Student: The target is a putative low-complexity protein from Nostocales: MVWEITAEELLERYADGERNFAGIKLAHYGLYGFRRSKYGRQLDLDGVVLRDINLRGAYLHEVYLIGADLTGADLGGICLQSCDLTGAIIRDANLFAANVTHSSFDKADLRGSHLDQMNAIFGHFWEVQMGTLDDAILIEADFRGAHIDNGMICRGMNLIWNTTMPNGTLFRGPQWGNGHDNR

The starting minibinder is: MTSIYRNGGRIYDEDGNLLGEDLTAVEVPGWKIKRYRFTPRNKDSPPEPITLLQSIPKETPDSFLEDQIERLRKLADEDGYDLSVEVTEREAE

A model of the two together, with the target as the first chain:
Amino acid sequence: MVWEITAEELLERYADGERNFAGIKLAHYGLYGFRRSKYGRQLDLDGVVLRDINLRGAYLHEVYLIGADLTGADLGGICLQSCDLTGAIIRDANLFAANVTHSSFDKADLRGSHLDQMNAIFGHFWEVQMGTLDDAILIEADFRGAHIDNGMICRGMNLIWNTTMPNGTLFRGPQWGNGHDNR
Amino acid sequence: MTSIYRNGGRIYDEDGNLLGEDLTAVEVPGWKIKRYRFTPRNKDSPPEPITLLQSIPKETPDSFLEDQIERLRKLADEDGYDLSVEVTEREAE
Repeated sequence: MVWEITAEELLERYADGERNFAGIKLAHYGLYGFRRSKYGRQLDLDGVVLRDINLRGAYLHEVYLIGADLTGADLGGICLQSCDLTGAIIRDANLFAANVTHSSFDKADLRGSHLDQMNAIFGHFWEVQMGTLDDAILIEADFRGAHIDNGMICRGMNLIWNTTMPNGTLFRGPQWGNGHDNR
Repeated sequence: MTSIYRNGGRIYDEDGNLLGEDLTAVEVPGWKIKRYRFTPRNKDSPPEPITLLQSIPKETPDSFLEDQIERLRKLADEDGYDLSVEVTEREAE
């Protein structure tokens, strides 16, 4: 059930009331704008409103979603590799097993969301407001200023390896969390 | 139907029983599984290897995977681990 659609098509169908976009691949062509980056062209979806959308297992590579509203979205198993979700509103969302490698969630609002088993390798979470985080991969993830204490990261059975903790300290690891705050 | 899944090469059921050494990625059809194994080089009293399983989209560019693997291999090398990576495709259902 993987099909490729443009951002324009996605937004039109969403506006018409459709919510099930599970397994789509978001195309990097069509009428929607692009930004240049050191990794090539990035699809620009800044500020879009996609509340309650089902993007389970979707593939959104190199997409700008700055300030987007994904409240109540089902993002389980989504690929958000190299995406920018700075300031996004992602409340009460399902991010179970999401792949967010090399993505930025700086200042995002994730309260009420489930980030369990997330792949956050090289993820950037400065000043984020967090949901639950268990069994995640946090290799080289950066949580400076995140609204979660170090203990929540350590208690979640997460893999902590070169992880920048909310208080700004680097936790070298590798270490699985053990259910207690060690720092 | 509920199961407890954990990254790091350990898979548990909802009662907390260890089911195996590999974390099965939760059912995302059309994806493949990438297995990272970090093996300690210190042979005198080696810690356990670290095994990670990740579901990745079938169409993930090879160049992106290689960049991630090389960055992780560098981290592993600095910290005394050898990194091997295996990608396994699941059959379509």

How does it sit?

Tutor: Every structure and binding outcome here is computed, not measured. The binder's helix lays L72 against target I121, F122 and I139, and L75 against target W161. Its strands put L52 on target I137, L159 and W176, and F38 and Y81 on target W161. Binder R6 forms a salt bridge with target D135.

Student: Binder F38 and Y81 both touch target W161, and Y81 also meets P174. Do F38Y and Y81F together hurt or help?

Tutor: They hurt predicted binding, and no reliable pose emerges. One ring gains a hydroxyl and the other loses one, and either change could be responsible.

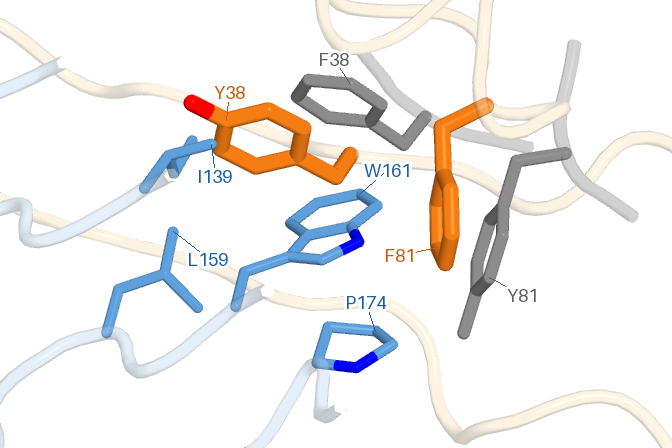
F38Y and Y81F near target W161 and P174, with old side chains gray, new ones orange and target residues blue. Each close-up shows one of several predicted models, with close polar atoms joined by dashes; the text counts only contacts that most of the models share.

Student: Binder Y5 has no steady contact, and I56 grazes target N99. How does binding shift with Y5F and I56K?

Tutor: Predicted binding holds level, though the pose moves. F5 brushes target F96 and K56 brushes target Q81 and N99, probably too lightly to matter. The starting design stays.

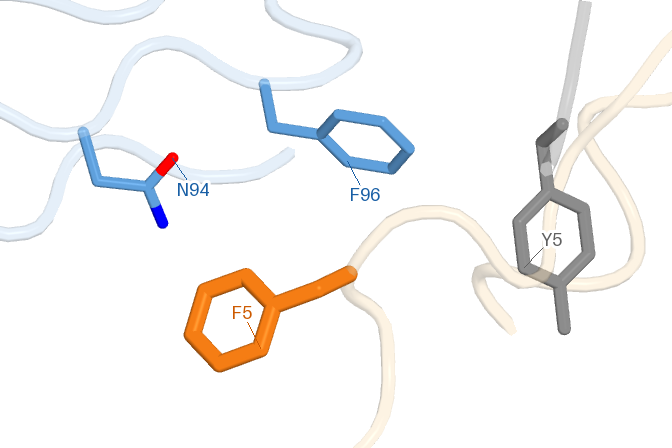
Y5F near target N94 and F96, with the old binder overlaid on the new pose.

Student: Binder R6 pairs with target D135, and L72 lies on target I121, F122 and I139. What affinity change is expected for R6M with L72A?

Tutor: A decrease, with no trustworthy pose. Methionine cannot form the salt bridge and alanine covers less hydrophobic surface, so either could explain it.

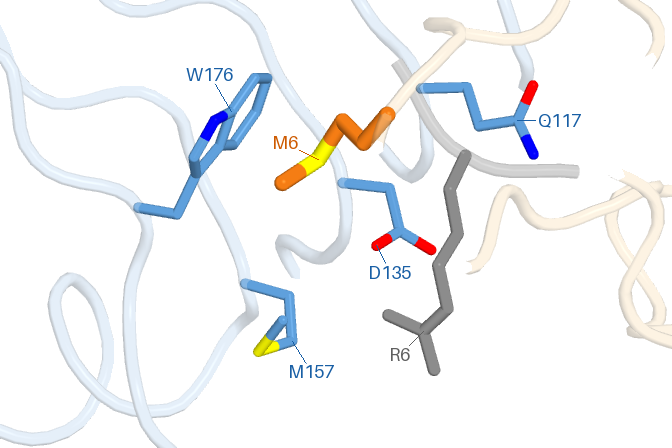
R6M near target D135, overlaid on the earlier pose.

Student: Binder N7 skims target Q117, D135 and I137. Does N7V with L72D, at that same hydrophobic patch, keep, gain or lose binding?

Tutor: It is predicted to lose a great deal, and the pose is uncertain. Burying a carboxylate there is probably costly, though valine also removes an amide.

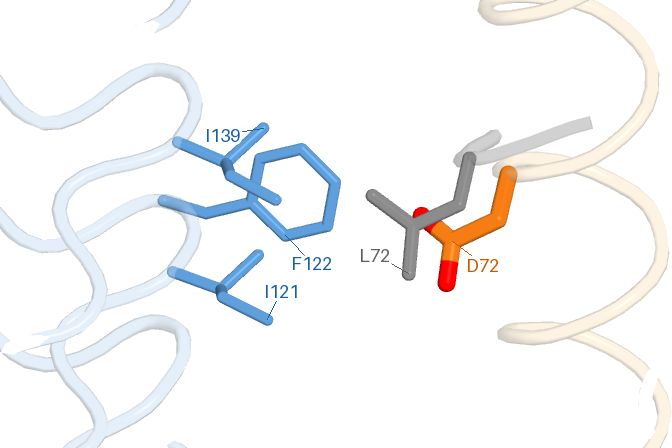
L72D beside target I121, F122 and I139, overlaid on the earlier pose.

Student: Binder L23 has no steady partner, T60 grazes target Y59 and Q81, and L75 rests on target W161 and N162. What's the likely effect of L23H, T60Y and L75H?

Tutor: Likely a loss, without a dependable pose. Polar histidine may suit the tryptophan less well than leucine does, but no substitution is isolated.

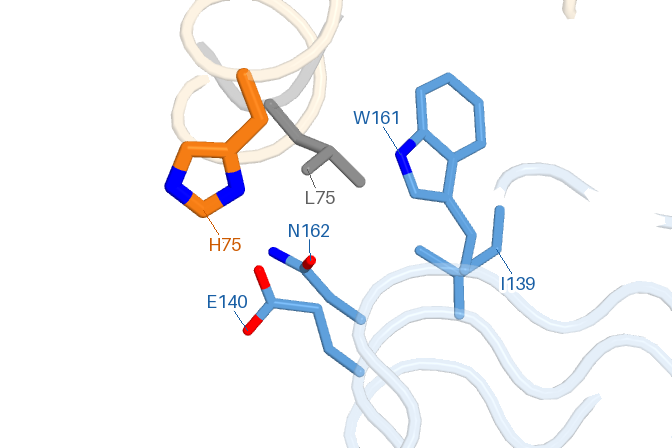
L75H near target W161 and N162, overlaid on the earlier pose.

Student: Binder R10 lacks a steady contact, and F38 sits on target W161. Is R10Y with F38Y better, worse or the same?

Tutor: Predicted worse, again without a convincing pose. Both F38Y variants lose, hinting that the hydroxyl is unwelcome, although neither tests it alone.

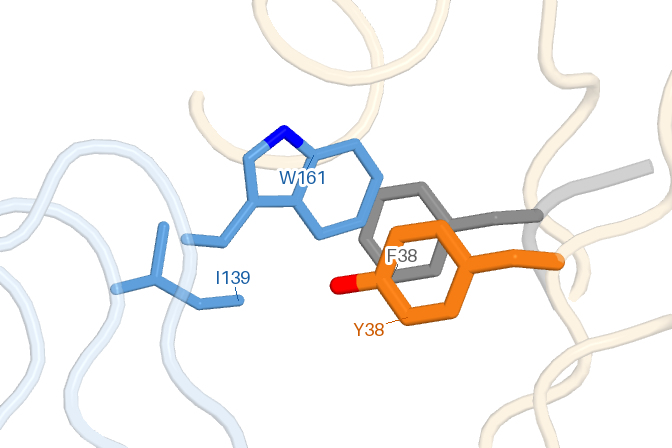
F38Y beside target I139 and W161.

Student: Binder D22 has no steady contact, and I56 just reaches target N99. Do D22R and I56Y hurt or help?

Tutor: They help in the prediction, making this the running best. The pose shifts, and R22 forms a salt bridge with target D135, hydrogen-bonds to the backbone of D135 and M157, and lies against I137 and W176. Y56 finds no steady partner, so the charge reversal seems the likelier cause.

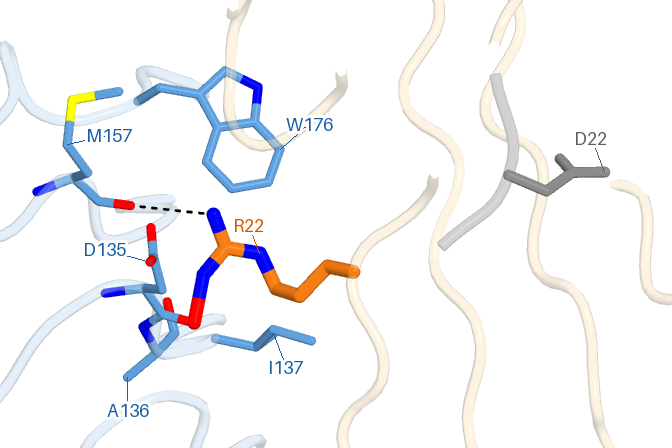
D22R near target D135, I137, M157 and W176, with the old binder overlaid on the new pose.

Student: Binder Q68 hydrogen-bonds to target H102, while D79 bonds to target W161 and pairs with R172. How does binding shift with Q68I and D79S?

Tutor: Upward in the model, and both are carried forward. I68 settles on target T101 and F122, and S79 keeps the hydrogen bond to target W161 while nestling against it. Closer packing may outweigh the lost polar contacts.

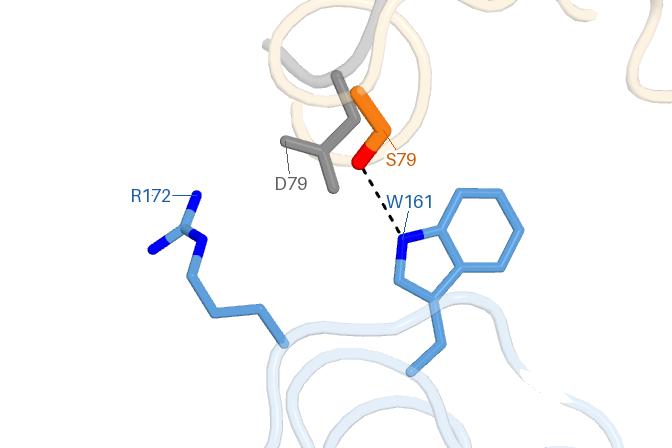
D79S near target W161 and R172.

Student: Binder S55 grazes target N99, and T60 grazes target Y59 and Q81. What affinity change is expected for S55H with T60H?

Tutor: A large decrease. H55 adds little and H60 meets target H61, but the pose shifts, taking binder F64 off target Q81 and binder I68 off target T101. Like T60Y, this may put too much bulk beside the helix.

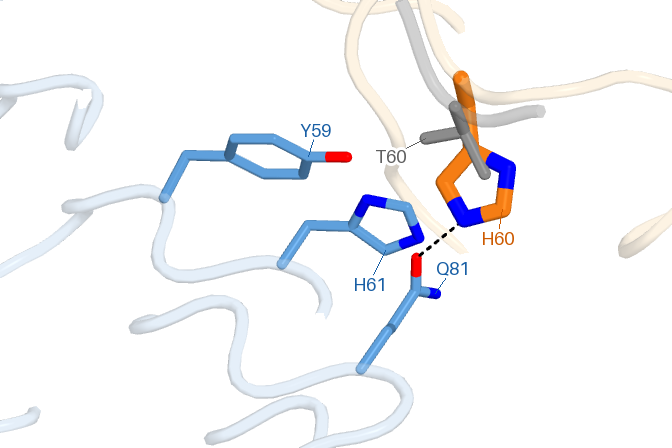
T60H near target Y59, H61 and Q81.

Student: Binder G20 and P40 have no steady contacts, and W31 now rests on target C79. Do G20Y, W31R and P40F keep, gain or lose binding?

Tutor: They likely gain, and all three join the running best. Y20 meets target W176, R31 hydrogen-bonds to the backbone of target G23 and G57, and F40 replaces binder F38 on target W161. Both aromatic packing and backbone bonding could contribute.

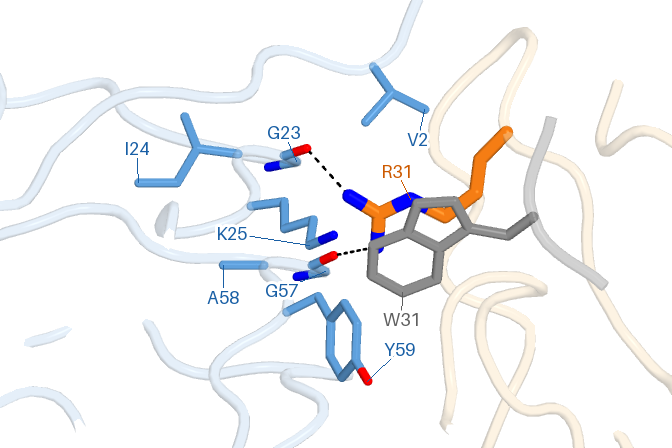
W31R near target G23, I24 and G57, with the old binder overlaid on the new pose.

Student: Binder R10 now pairs with target D135, L23 touches target A97 and Q117, and L52 covers target I137 and L159. What's the likely effect of R10E, L23E and L52R?

Tutor: Likely a loss. Neither glutamate holds a contact, and R52 keeps leucine's neighbours but brings them a charge. That mismatch and the lost salt bridge are both plausible costs.

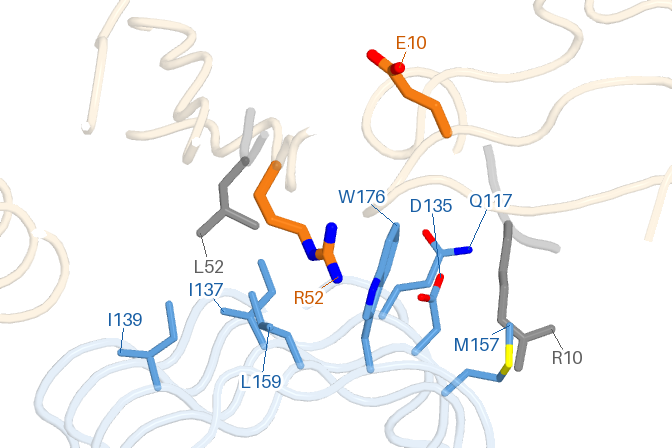
L52R and R10E near target D135, I137 and L159.

Student: Binder F40 lies on target W161, which A76 barely reaches. Is F40W with A76R better, worse or the same?

Tutor: Far worse, by prediction. W40 keeps target W161 and adds I139, while R76 has no steady partner. The contacts don't explain such a drop.

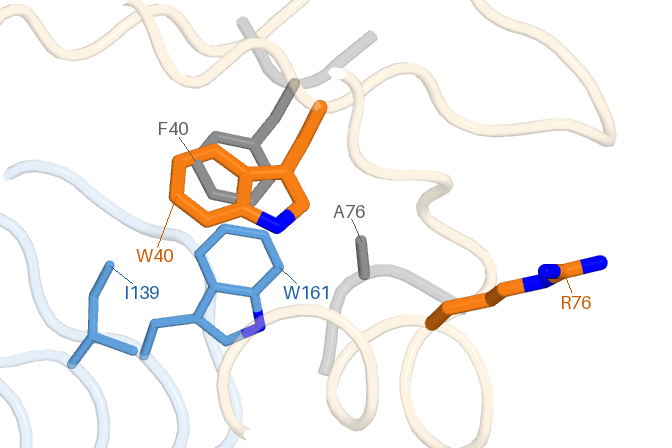
F40W and A76R near target I139 and W161.

Student: Binder R22 now only brushes target Q117, and L72 sits on target F122 and I139. Do R22L and L72W hurt or help?

Tutor: They hurt predicted binding badly. L22 touches target I137 and W72 adds target I121, but the pose shifts and binder R31 loses its bonds to the target backbone. Tryptophan may be too large, or the arginine's charge may be missed.

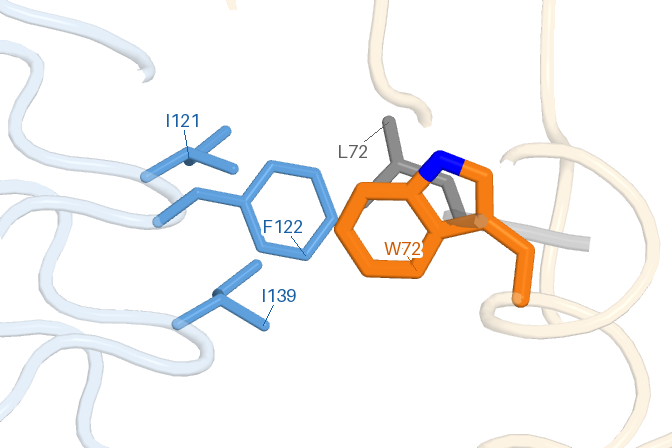
L72W against target I121, F122 and I139.

Student: Binder I50 touches target P174, D67 has no steady contact, and Y81 touches target W161 and P174. How does binding shift with I50M, D67V and Y81W?

Tutor: Downward in the model. M50 reaches target L159, W161 and W176, W81 keeps tyrosine's partners, and V67 finds none. Binder L52 leaves target I137, perhaps because larger side chains crowd the patch.

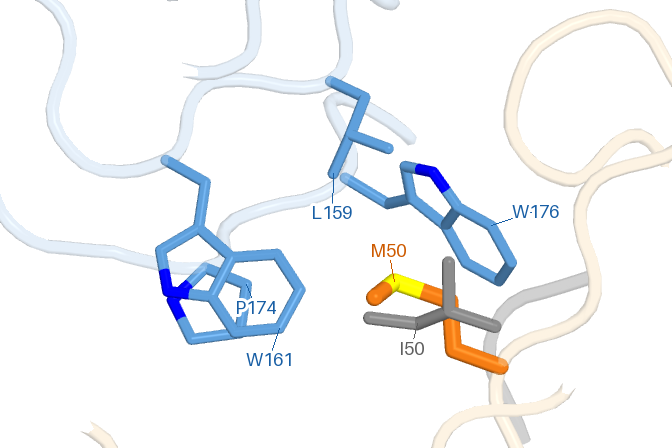
I50M among target L159, W161, P174 and W176.

Student: Binder G9 bonds through its backbone to target Q117, T51 has no steady contact, and Q54 hydrogen-bonds to target N119. What affinity change is expected for G9L, T51E and Q54L?

Tutor: An increase, so all three are kept. L9 lands on target L159, L54 skims target N119, I121 and I137, and E51 stays unpaired. In the shifted pose, binder N7 hydrogen-bonds to the backbone of target A97, A98 and Q117, which may account for part of the gain.

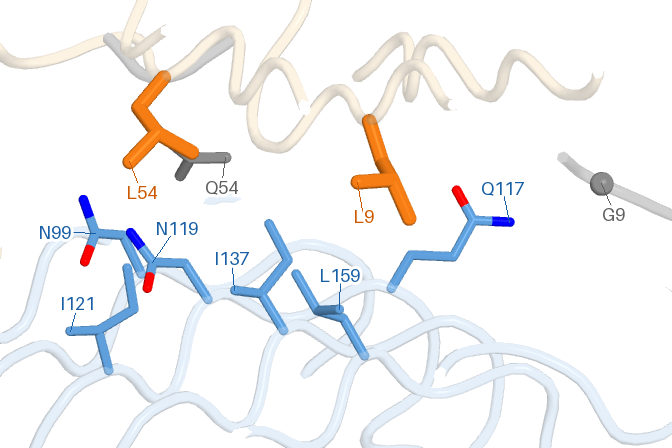
G9L and Q54L near target Q117, N119, I121, I137 and L159.

Student: Binder L54 has only those light contacts, while F64 lies on target H61, Q81, T101 and H102. Do L54I and F64H keep, gain or lose binding?

Tutor: They likely keep it, and the running best stands. I54 stays peripheral, and H64 retains only target Q81. This polar patch may tolerate either ring.

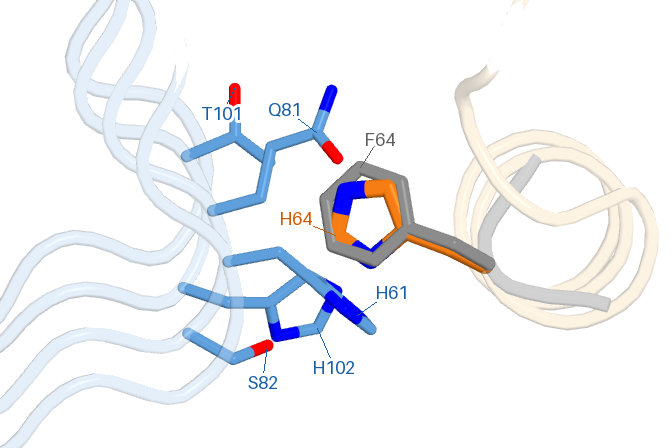
F64H near target H61, Q81, T101 and H102.

Student: Binder N7 holds those backbone bonds, and L52 touches target I137. What's the likely effect of N7R and L52V?

Tutor: Likely a loss. V52 still meets target I137, but R7 has no steady contact. The short amide probably fits the backbone where arginine cannot, though valine may share the blame.

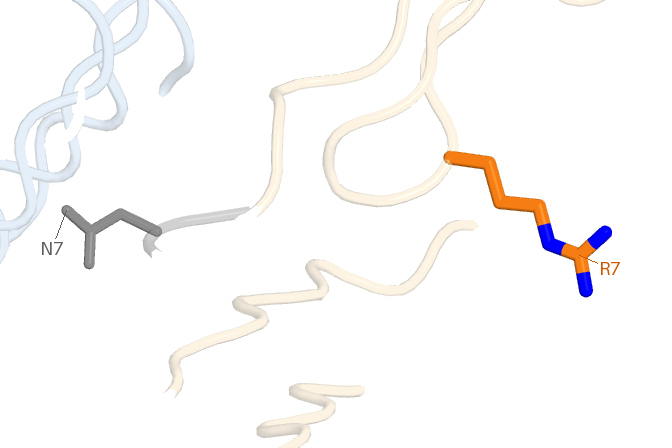
N7R, with the old binder overlaid on the new pose and no target residue close enough to draw.

Student: Which design is best overall, and what does this target want?

Tutor: The one carrying G9L, G20Y, D22R, W31R, P40F, T51E, Q54L, I56Y, Q68I and D79S, predicted to bind far better than the start and with a confident interface: MTSIYRNGLRIYDEDGNLLYERLTAVEVPGRKIKRYRFTFRNKDSPPEPIELLLSYPKETPDSFLEDIIERLRKLADESGYDLSVEVTEREAE

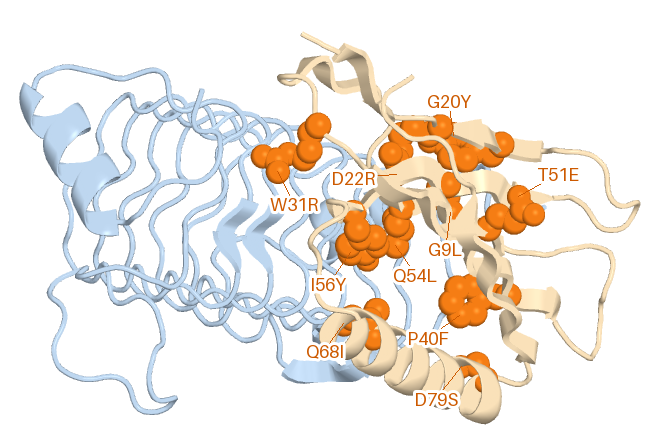
The final complex, with the target pale blue, the binder pale orange and changed side chains as orange spheres.

Tutor: The predictions favor hydrophobic cover of the target's exposed strip. Binder F40, L75 and Y81 surround target W161, with small, polar S79 bonding to it. Binder I68 and L72 cover target F122, while L9 and L52 meet target L159 and I137.

They also favor well-placed polar groups on the binder: arginine at 22 beside target D135, and asparagine at 7 and arginine at 31 bonding to the target backbone. Binder positions 54 and 64 appear more tolerant.

In the binder, they disfavor charge at 52 or 72, shrinking or enlarging L72, rings at 60 and extra bulk around target W161. These substitutions all come in combinations, so each position's lesson remains an inference.